A phenylalanine in a loop just beyond a helix is the most distinctive residue of the site considered here on the addiction module toxin RelE from Coriobacteriia. An antibody Fv is modelled against this site and altered step by step. Every structure is a computed model, and each verdict on binding likewise comes from calculation rather than measurement.

Target sequence: MNYTEGFLDDAAAIWSERVKRSLVQALAALESFPEIGSTDVADSIRERYGSEVRKMTVGSFILVYEYDRTADEVWVYGLVPMRRAR

Starting Fv: VH: QVQLVESGGGVVRPGRSLRLSCAASGFTVSSYIMNWVRQAPGKGLEWVAYIGYDPNTKYYRDSVKGRFTISRDDSKNTLYLQMNSLRTEDTAVYYCARYDVGDFATGDIELGMDVWGLGTTVTVSS VL: DIVMTQSPLSLSVTPGEPASISCRSSQSRVNSLAKRYLDWYLQKPGHSPQLLIYLVSNRYSGVPDRFSGSGSGTEYTLKISRVEAEDVGVYYCMQVSRSIFTFGQGTKLEIK

A model of the two together, with the target as the first chain:
Amino acid sequence: MNYTEGFLDDAAAIWSERVKRSLVQALAALESFPEIGSTDVADSIRERYGSEVRKMTVGSFILVYEYDRTADEVWVYGLVPMRRAR
Amino acid sequence: QVQLVESGGGVVRPGRSLRLSCAASGFTVSSYIMNWVRQAPGKGLEWVAYIGYDPNTKYYRDSVKGRFTISRDDSKNTLYLQMNSLRTEDTAVYYCARYDVGDFATGDIELGMDVWGLGTTVTVSS
Amino acid sequence: DIVMTQSPLSLSVTPGEPASISCRSSQSRVNSLAKRYLDWYLQKPGHSPQLLIYLVSNRYSGVPDRFSGSGSGTEYTLKISRVEAEDVGVYYCMQVSRSIFTFGQGTKLEIK
Repeated sequence: MNYTEGFLDDAAAIWSERVKRSLVQALAALESFPEIGSTDVADSIRERYGSEVRKMTVGSFILVYEYDRTADEVWVYGLVPMRRAR
Repeated sequence: QVQLVESGGGVVRPGRSLRLSCAASGFTVSSYIMNWVRQAPGKGLEWVAYIGYDPNTKYYRDSVKGRFTISRDDSKNTLYLQMNSLRTEDTAVYYCARYDVGDFATGDIELGMDVWGLGTTVTVSS
Repeated sequence: DIVMTQSPLSLSVTPGEPASISCRSSQSRVNSLAKRYLDWYLQKPGHSPQLLIYLVSNRYSGVPDRFSGSGSGTEYTLKISRVEAEDVGVYYCMQVSRSIFTFGQGTKLEIK
């Protein structure tokens, strides 16, 4: 599992303990099920993070990541408030 | 009422094919990770395959890759396992089971294979 | 491939006494931020398996509080604080990693 600096900055800004617990469990889910996230992402998310990204809802946020099936690698790119993920 | 019912088991010779069905009621199969799990006589549980939310996302145990195909028909709310080139080692009771990965939006998360069918028996013998 | 090793494989318990079943994963620890998807299942004689514990330590709805799960790293434990007659069956741990589900061999629990 690979984390970008952008994701680490996003995660560090989270105040809610409930969102932090949900984030830990969501990251565990990606270790077990890297293709679980939806490919139905907004154009703004694709422009910012790339065309091959997936999303998962985590509390009031969208976790943005990519799964490289050939390399079997997960890249976690960001944690975006839902109102900004349109 | 949430339920899974398997069918399509039988007695066949090695090299033949069978298709198992798993009819779901009380929930939508495309909302879960759907699995086939088998149990040989007197043996433990062995995972066989799963199909993801996206029906093109499929995973198999190594010993069945290339021989078995998991699929589903969302209009019939039914999971399938096409078993080709059957071997005596495939003799087992076959269960379907749904797997809940969790709901991370609320933080109230129950996970795991929480609903299983009763199983259907496949016997592969000469 | 991941191997899940249960110990003991068979257990005979006097009613009212505790029981402990261990499960070891051959997968070395992967990410300090990620929890392991590890479940415990019970298969009662003549029945389909049923979920007891998910994500290491969480009891599934309706599971009595005499069942508890714990562990970290490669070692995990299911405990029954006071065994009852209805607890008879085969207990399995199961881990999910990179889309592969792996069951342990099972531990048969019997009443003395």

Numbering is sequential along each chain. Antibody residues are marked HC (heavy chain) or LC (light chain), and unmarked residues belong to the target. At the outset that phenylalanine, Phe33, is surrounded by HC Ile33, HC Tyr99, HC Val101, LC Tyr37, LC Val96 and LC Phe101. Each step is made on, and compared with, the best design so far, called the parent sequence.

The first step combines HC F104Q with LC S97Q. HC Phe104, in CDR-H3, lies against Gln25, Ala26, Ala29, Met56 and Val58, with backbone hydrogen bonds to Ser22 and Gly59, while LC Ser97 in CDR-L3 grazes Glu31 and Ser32. The pair scores below the parent sequence. LC Gln97 behaves like the serine, but HC Gln104 only brushes Met56, suggesting that a polar amide cannot replace the ring on this largely nonpolar patch.

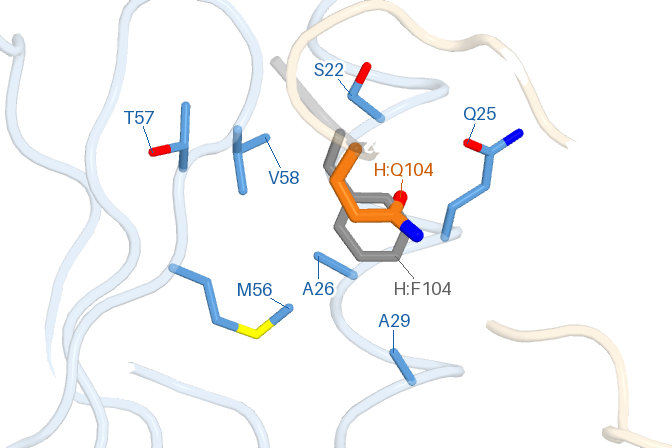
HC F104Q near target Gln25, Ala26, Ala29, Met56 and Val58, with the old side chain gray, the new one orange and the target residues blue. Throughout, dashed lines are the polar contacts of just the one model drawn; the discussion ignores those that don't recur across predictions.

HC I109N changes a CDR-H3 residue with no lasting target contact, and the accompanying LC S97R changes the serine beside Glu31 and Ser32. Computed binding goes up, and both replacements are carried forward. The contacts at both positions remain as they were, so they neither explain the gain nor show which replacement supplies it.

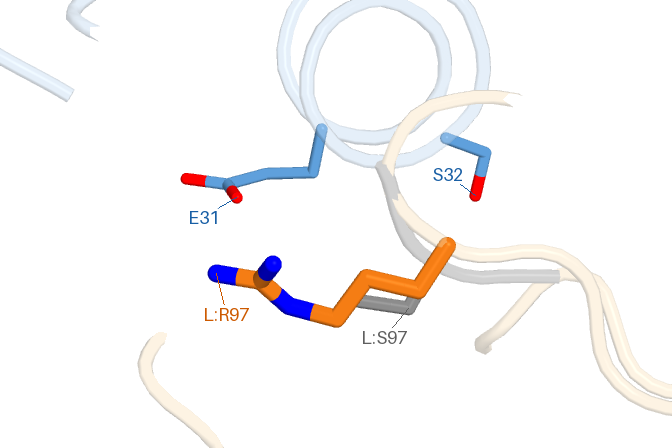
LC S97R beside target Glu31 and Ser32.

LC F101I removes a CDR-L3 ring that rests on Phe33. The prediction is essentially unchanged, and the parent sequence stands. Isoleucine does not keep the contact, which may be dispensable because several other residues surround Phe33.

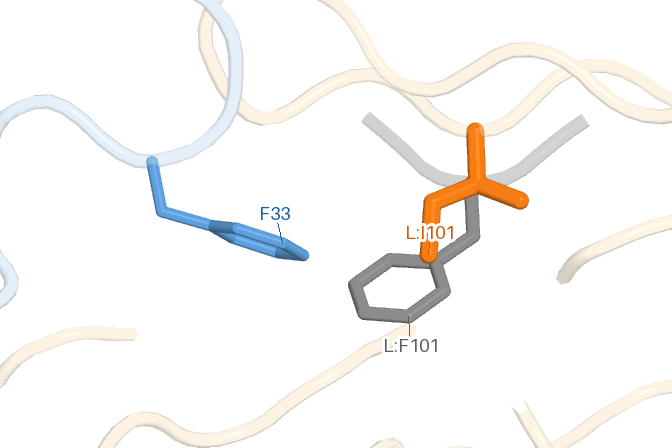
LC F101I beside target Phe33.

LC R98N replaces a CDR-L3 arginine that forms salt bridges with Glu31 and Asp72, leans on Pro34, and bonds backbone to backbone with Glu31 and Ser32. The variant comes out behind in the prediction. Asparagine offers only a hydrogen bond to Asp72, and probably lacks the reach and charge that this acidic patch favors.

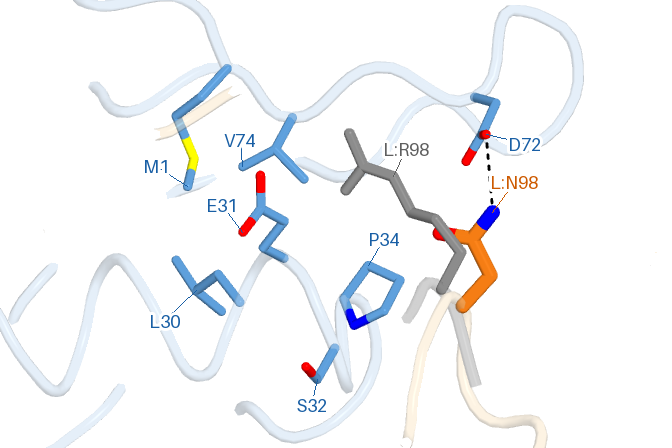
LC R98N among target Glu31, Ser32, Pro34 and Asp72.

HC F104Y adds a hydroxyl to the ring lying between the target helix and the Met56 strand, while LC R97I replaces an arginine that skims Glu31 and Ser32. The predicted effect is negative. Isoleucine skims the same residues, but tyrosine retains only Ala26 and Met56 and loses the Gly59 bond. The hydroxyl may fit poorly here, although the pairing leaves the blame uncertain.

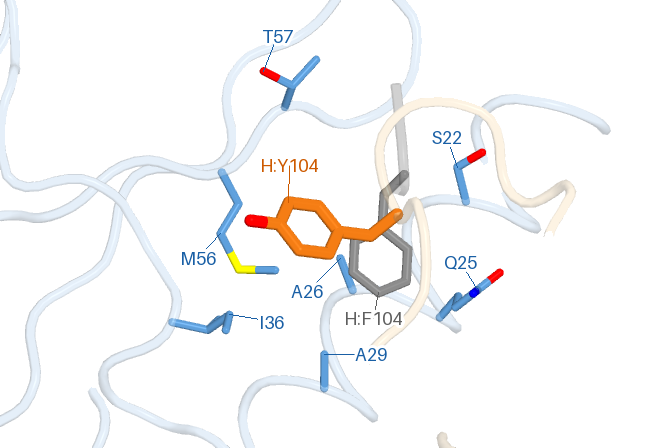
HC F104Y near target Gln25, Ala26, Ala29 and Met56.

The next step enlarges two small residues through HC A105L and LC S99I. HC Ala105 lightly touches Thr57 and Gly59, and LC Ser99 shares a backbone hydrogen bond with Ser32. Computed binding goes down sharply. The antibody can no longer be placed reliably on the target, so new contacts cannot be read; crowding at either position is a plausible cause.

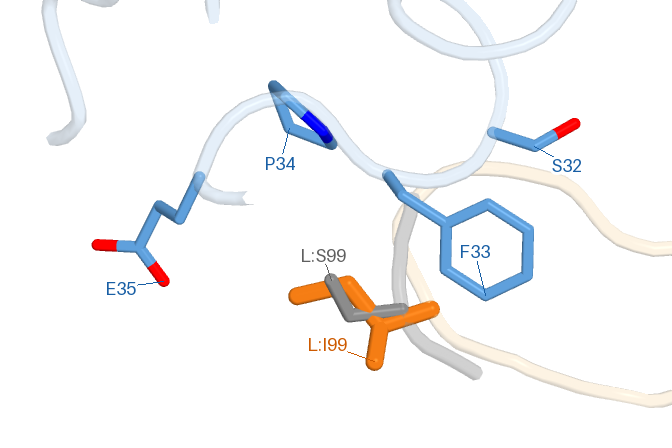
LC S99I near target Ser32, Phe33, Pro34 and Glu35.

HC L111S puts a small polar residue in place of a CDR-H3 leucine that has no stable contact with the target. It comes out ahead in the prediction and joins the parent sequence. The serine also stays clear of the target, although LC Arg29 now meets Glu31. The benefit is presumably indirect, perhaps through the shape of the loop.

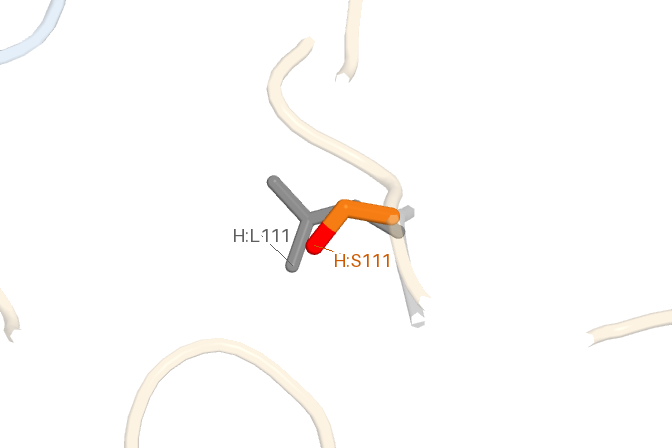
HC L111S, with no target residue near enough to be drawn.

HC T106Y introduces a large ring at another CDR-H3 position without a regular target partner. The variant scores level with the parent sequence and is not kept. Tyrosine just reaches Arg18, apparently too lightly to matter, and the contact between LC Arg29 and Glu31 lapses.

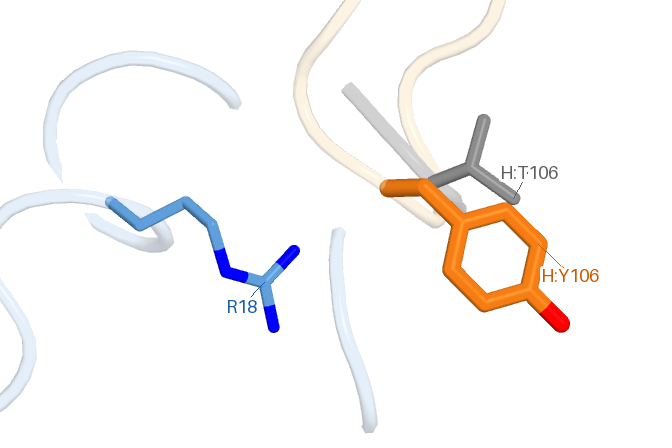
HC T106Y near target Arg18.

In CDR-L1, LC A34V enlarges an alanine that sits against Val24 and Gln25 of the helix. Computed binding holds steady, so alanine stays. Valine touches Val24 and Ala28, which looks like an even exchange of modest contacts.

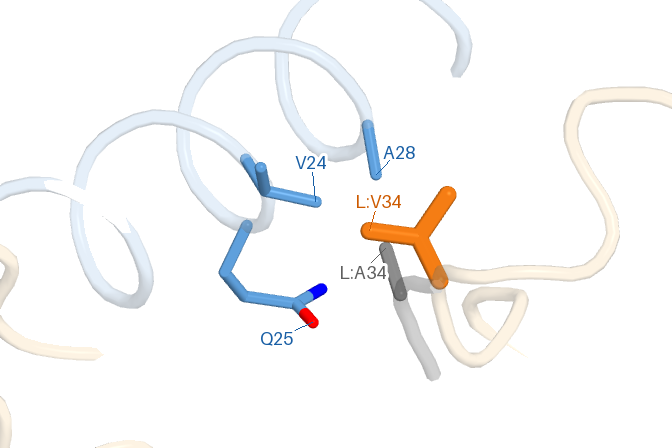
LC A34V against target Val24, Gln25 and Ala28.

LC Y37D is then paired with LC R98K. The CDR-L1 tyrosine covers Ala29, Ser32 and Phe33, and the arginine bridges Glu31 and Asp72. Together the replacements score below the parent sequence. Aspartate makes no sustained contact, lysine keeps the backbone bonds and the Asp72 salt bridge but not the one to Glu31, and several contacts shift elsewhere. Lost aromatic packing and reduced charge pairing could both contribute.

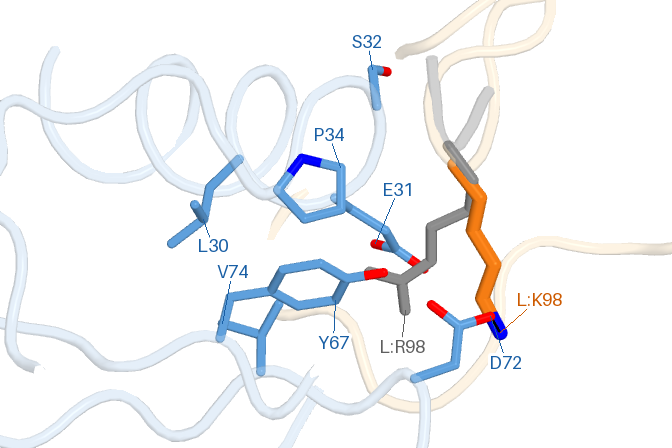
LC R98K among target Glu31, Ser32, Pro34 and Asp72.

HC Y59L and LC F101P each remove a ring. HC Tyr59, in CDR-H2, hydrogen bonds to Glu35 and lies along Arg69, while LC Phe101 touches Phe33. This design falls behind in the prediction. Leucine loses the hydrogen bond and scarcely reaches Arg69, and proline leaves Phe33. Since isoleucine lost the same Phe33 contact without penalty, the likelier causes are the missing tyrosine or proline's constraint on the backbone.

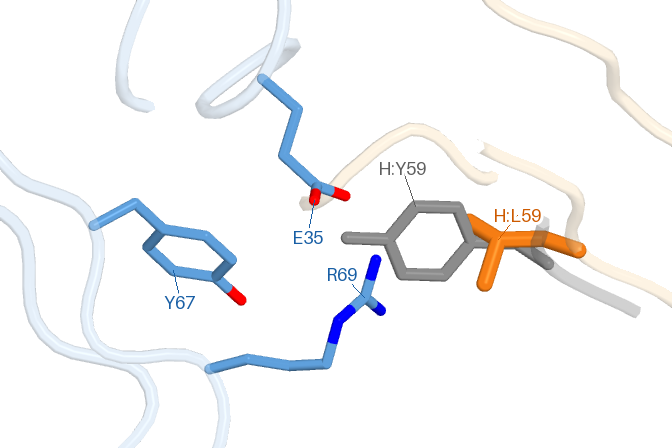
HC Y59L near target Glu35, Tyr67 and Arg69.

HC D100Y and HC N109D both fall in CDR-H3, where HC Asp100 has no persistent target contact and HC Asn109 grazes Gln25. The predicted effect is positive, and both enter the parent sequence. Neither new residue engages the target, but HC Ala105 gains a backbone hydrogen bond with Thr57 and LC Arg98 bonds to the backbone of Asp72, while HC Val101 leaves Ile36 and LC Arg29 leaves Glu31. The loop may settle more favorably, though neither replacement can be credited alone.

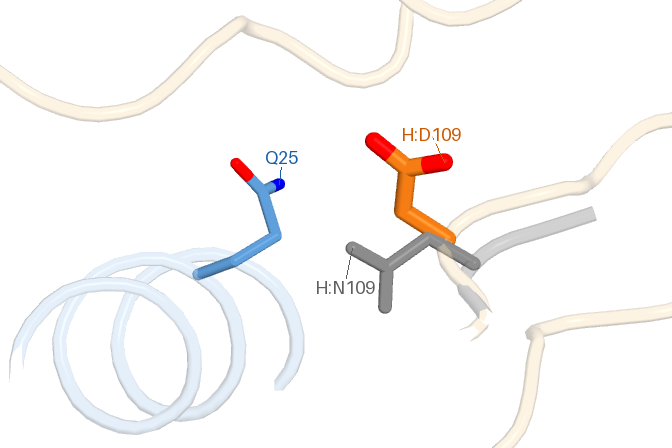
HC N109D near target Gln25.

LC A34S adds a hydroxyl to the alanine, which now rests on Val24 and Ala28. The predicted effect is neutral, and the parent sequence is retained. Serine keeps only Val24; taken with the valine result, this suggests a position tolerant of various small side chains.

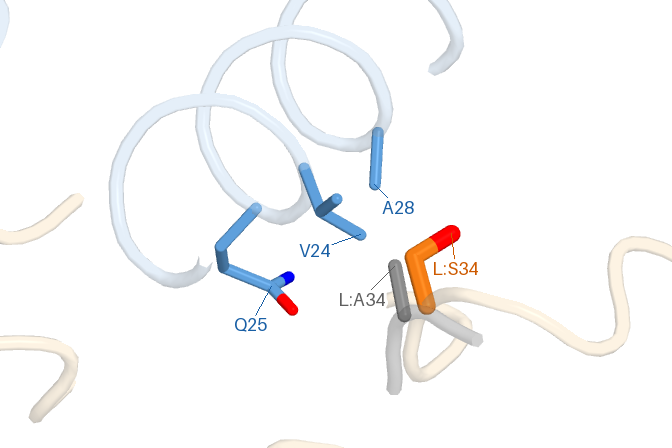
LC A34S against target Val24, Gln25 and Ala28.

HC F104I is combined with LC S99R, altering the ring between helix and strand and the serine whose backbone bonds to Ser32. The design scores far below the parent sequence. No dependable arrangement of the complex emerges. Isoleucine may fill the ring's space poorly, or arginine may crowd a close backbone approach, and the two effects cannot be separated.

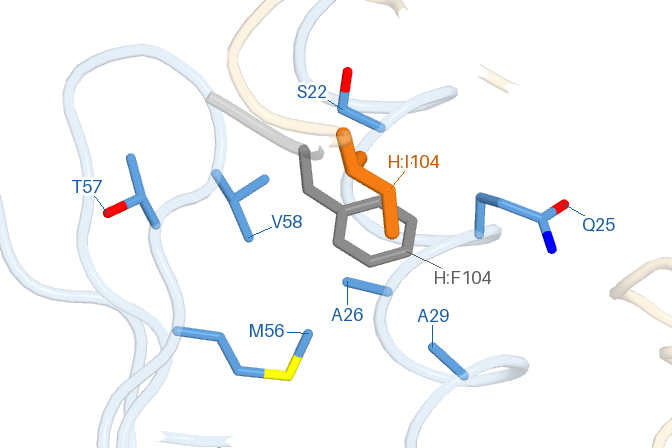
HC F104I near target Gln25, Ala26, Ala29, Met56 and Val58.

LC Y60A trims a CDR-L2 tyrosine that has no regular contact with the target. Computed binding is about the same, and the replacement is not adopted. Alanine is equally uninvolved, as expected of a position outside the interface.

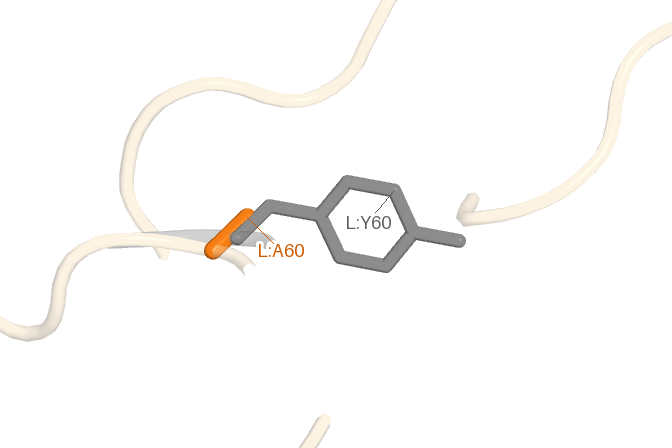
LC Y60A, with no target residue within drawing distance.

HC T57I replaces a CDR-H2 threonine lying against Glu35. The score shows no real difference, leaving the parent sequence in place. Isoleucine makes the same contact, so the threonine hydroxyl appears unnecessary.

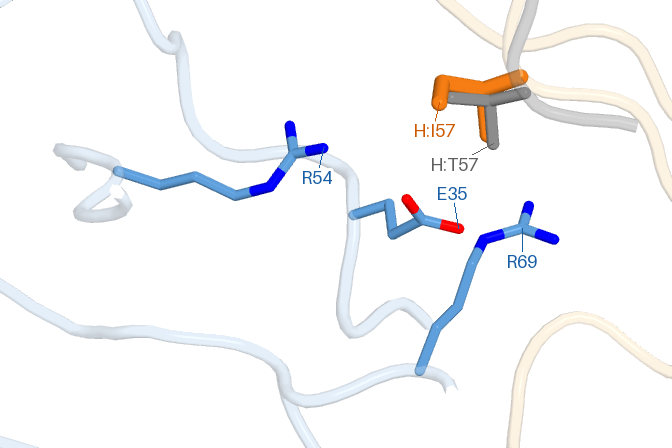
HC T57I near target Glu35, Arg54 and Arg69.

Also in CDR-H2, HC Y53T shortens a side chain that rests on Ile36. The variant is inferior by the score. Threonine makes only glancing contact, probably being too short to cover this hydrophobic residue.

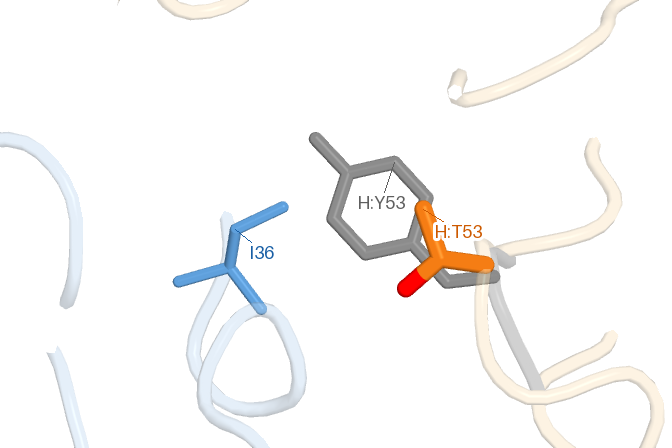
HC Y53T beside target Ile36.

LC R97S restores the original serine where the arginine has come to form a salt bridge with Glu31. The prediction barely moves, and the parent sequence keeps its arginine. Serine merely brushes Glu31 and Ser32, so the salt bridge seems to add little in this background.

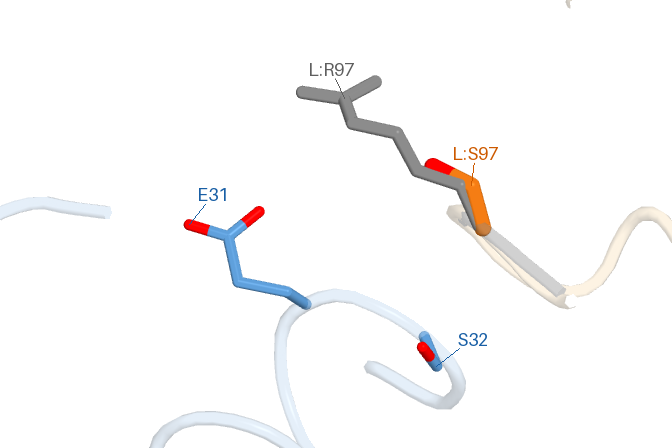
LC R97S beside target Glu31 and Ser32.

The best design overall is the one produced by HC D100Y and HC N109D. It differs from the start by HC D100Y, HC I109D, HC L111S and LC S97R, scores far above the starting Fv, and has a confidently predicted interface.

Final Fv: VH: QVQLVESGGGVVRPGRSLRLSCAASGFTVSSYIMNWVRQAPGKGLEWVAYIGYDPNTKYYRDSVKGRFTISRDDSKNTLYLQMNSLRTEDTAVYYCARYYVGDFATGDDESGMDVWGLGTTVTVSS VL: DIVMTQSPLSLSVTPGEPASISCRSSQSRVNSLAKRYLDWYLQKPGHSPQLLIYLVSNRYSGVPDRFSGSGSGTEYTLKISRVEAEDVGVYYCMQVRRSIFTFGQGTKLEIK

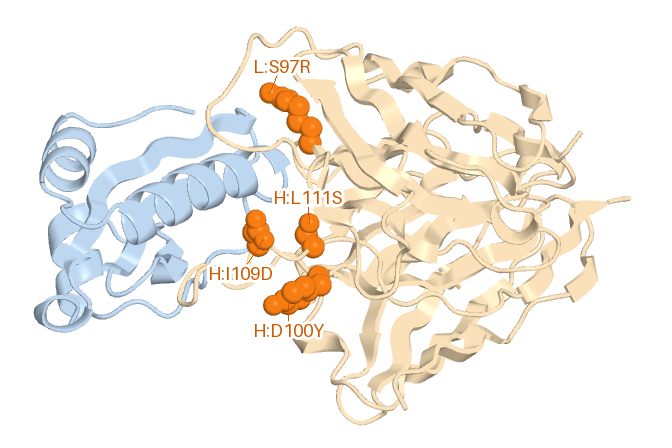
The whole final complex, with the target pale blue, the antibody pale orange and the side chains that differ from the start as orange spheres.

The predictions favor a binder that keeps phenylalanine at HC 104, between the helix and the Met56 strand, and arginine at LC 98, spanning Glu31 and Asp72. They also favor tyrosine at HC 53 over Ile36, at HC 59 beside Glu35 and Arg69, and at LC 37 against Ser32 and Phe33, with small residues at HC 105 and LC 99 where the backbones meet. Of these preferences, only those at LC 98 and HC 53 rest on single replacements; the rest are inferred from pairs. HC 57, HC 106, LC 34 and LC 60 tolerate the replacements tried, as LC 97 tolerates serine and LC 101 isoleucine.

Every predicted gain involves a change to CDR-H3 residues that make little or no target contact, with tyrosine at HC 100, aspartate at HC 109 and serine at HC 111 the favored combination. The models therefore favor adjusting these supporting positions while avoiding changes to the HC 104 ring, loss of the contacting tyrosines, a shorter or neutral residue at LC 98, and added bulk at HC 105 or LC 99.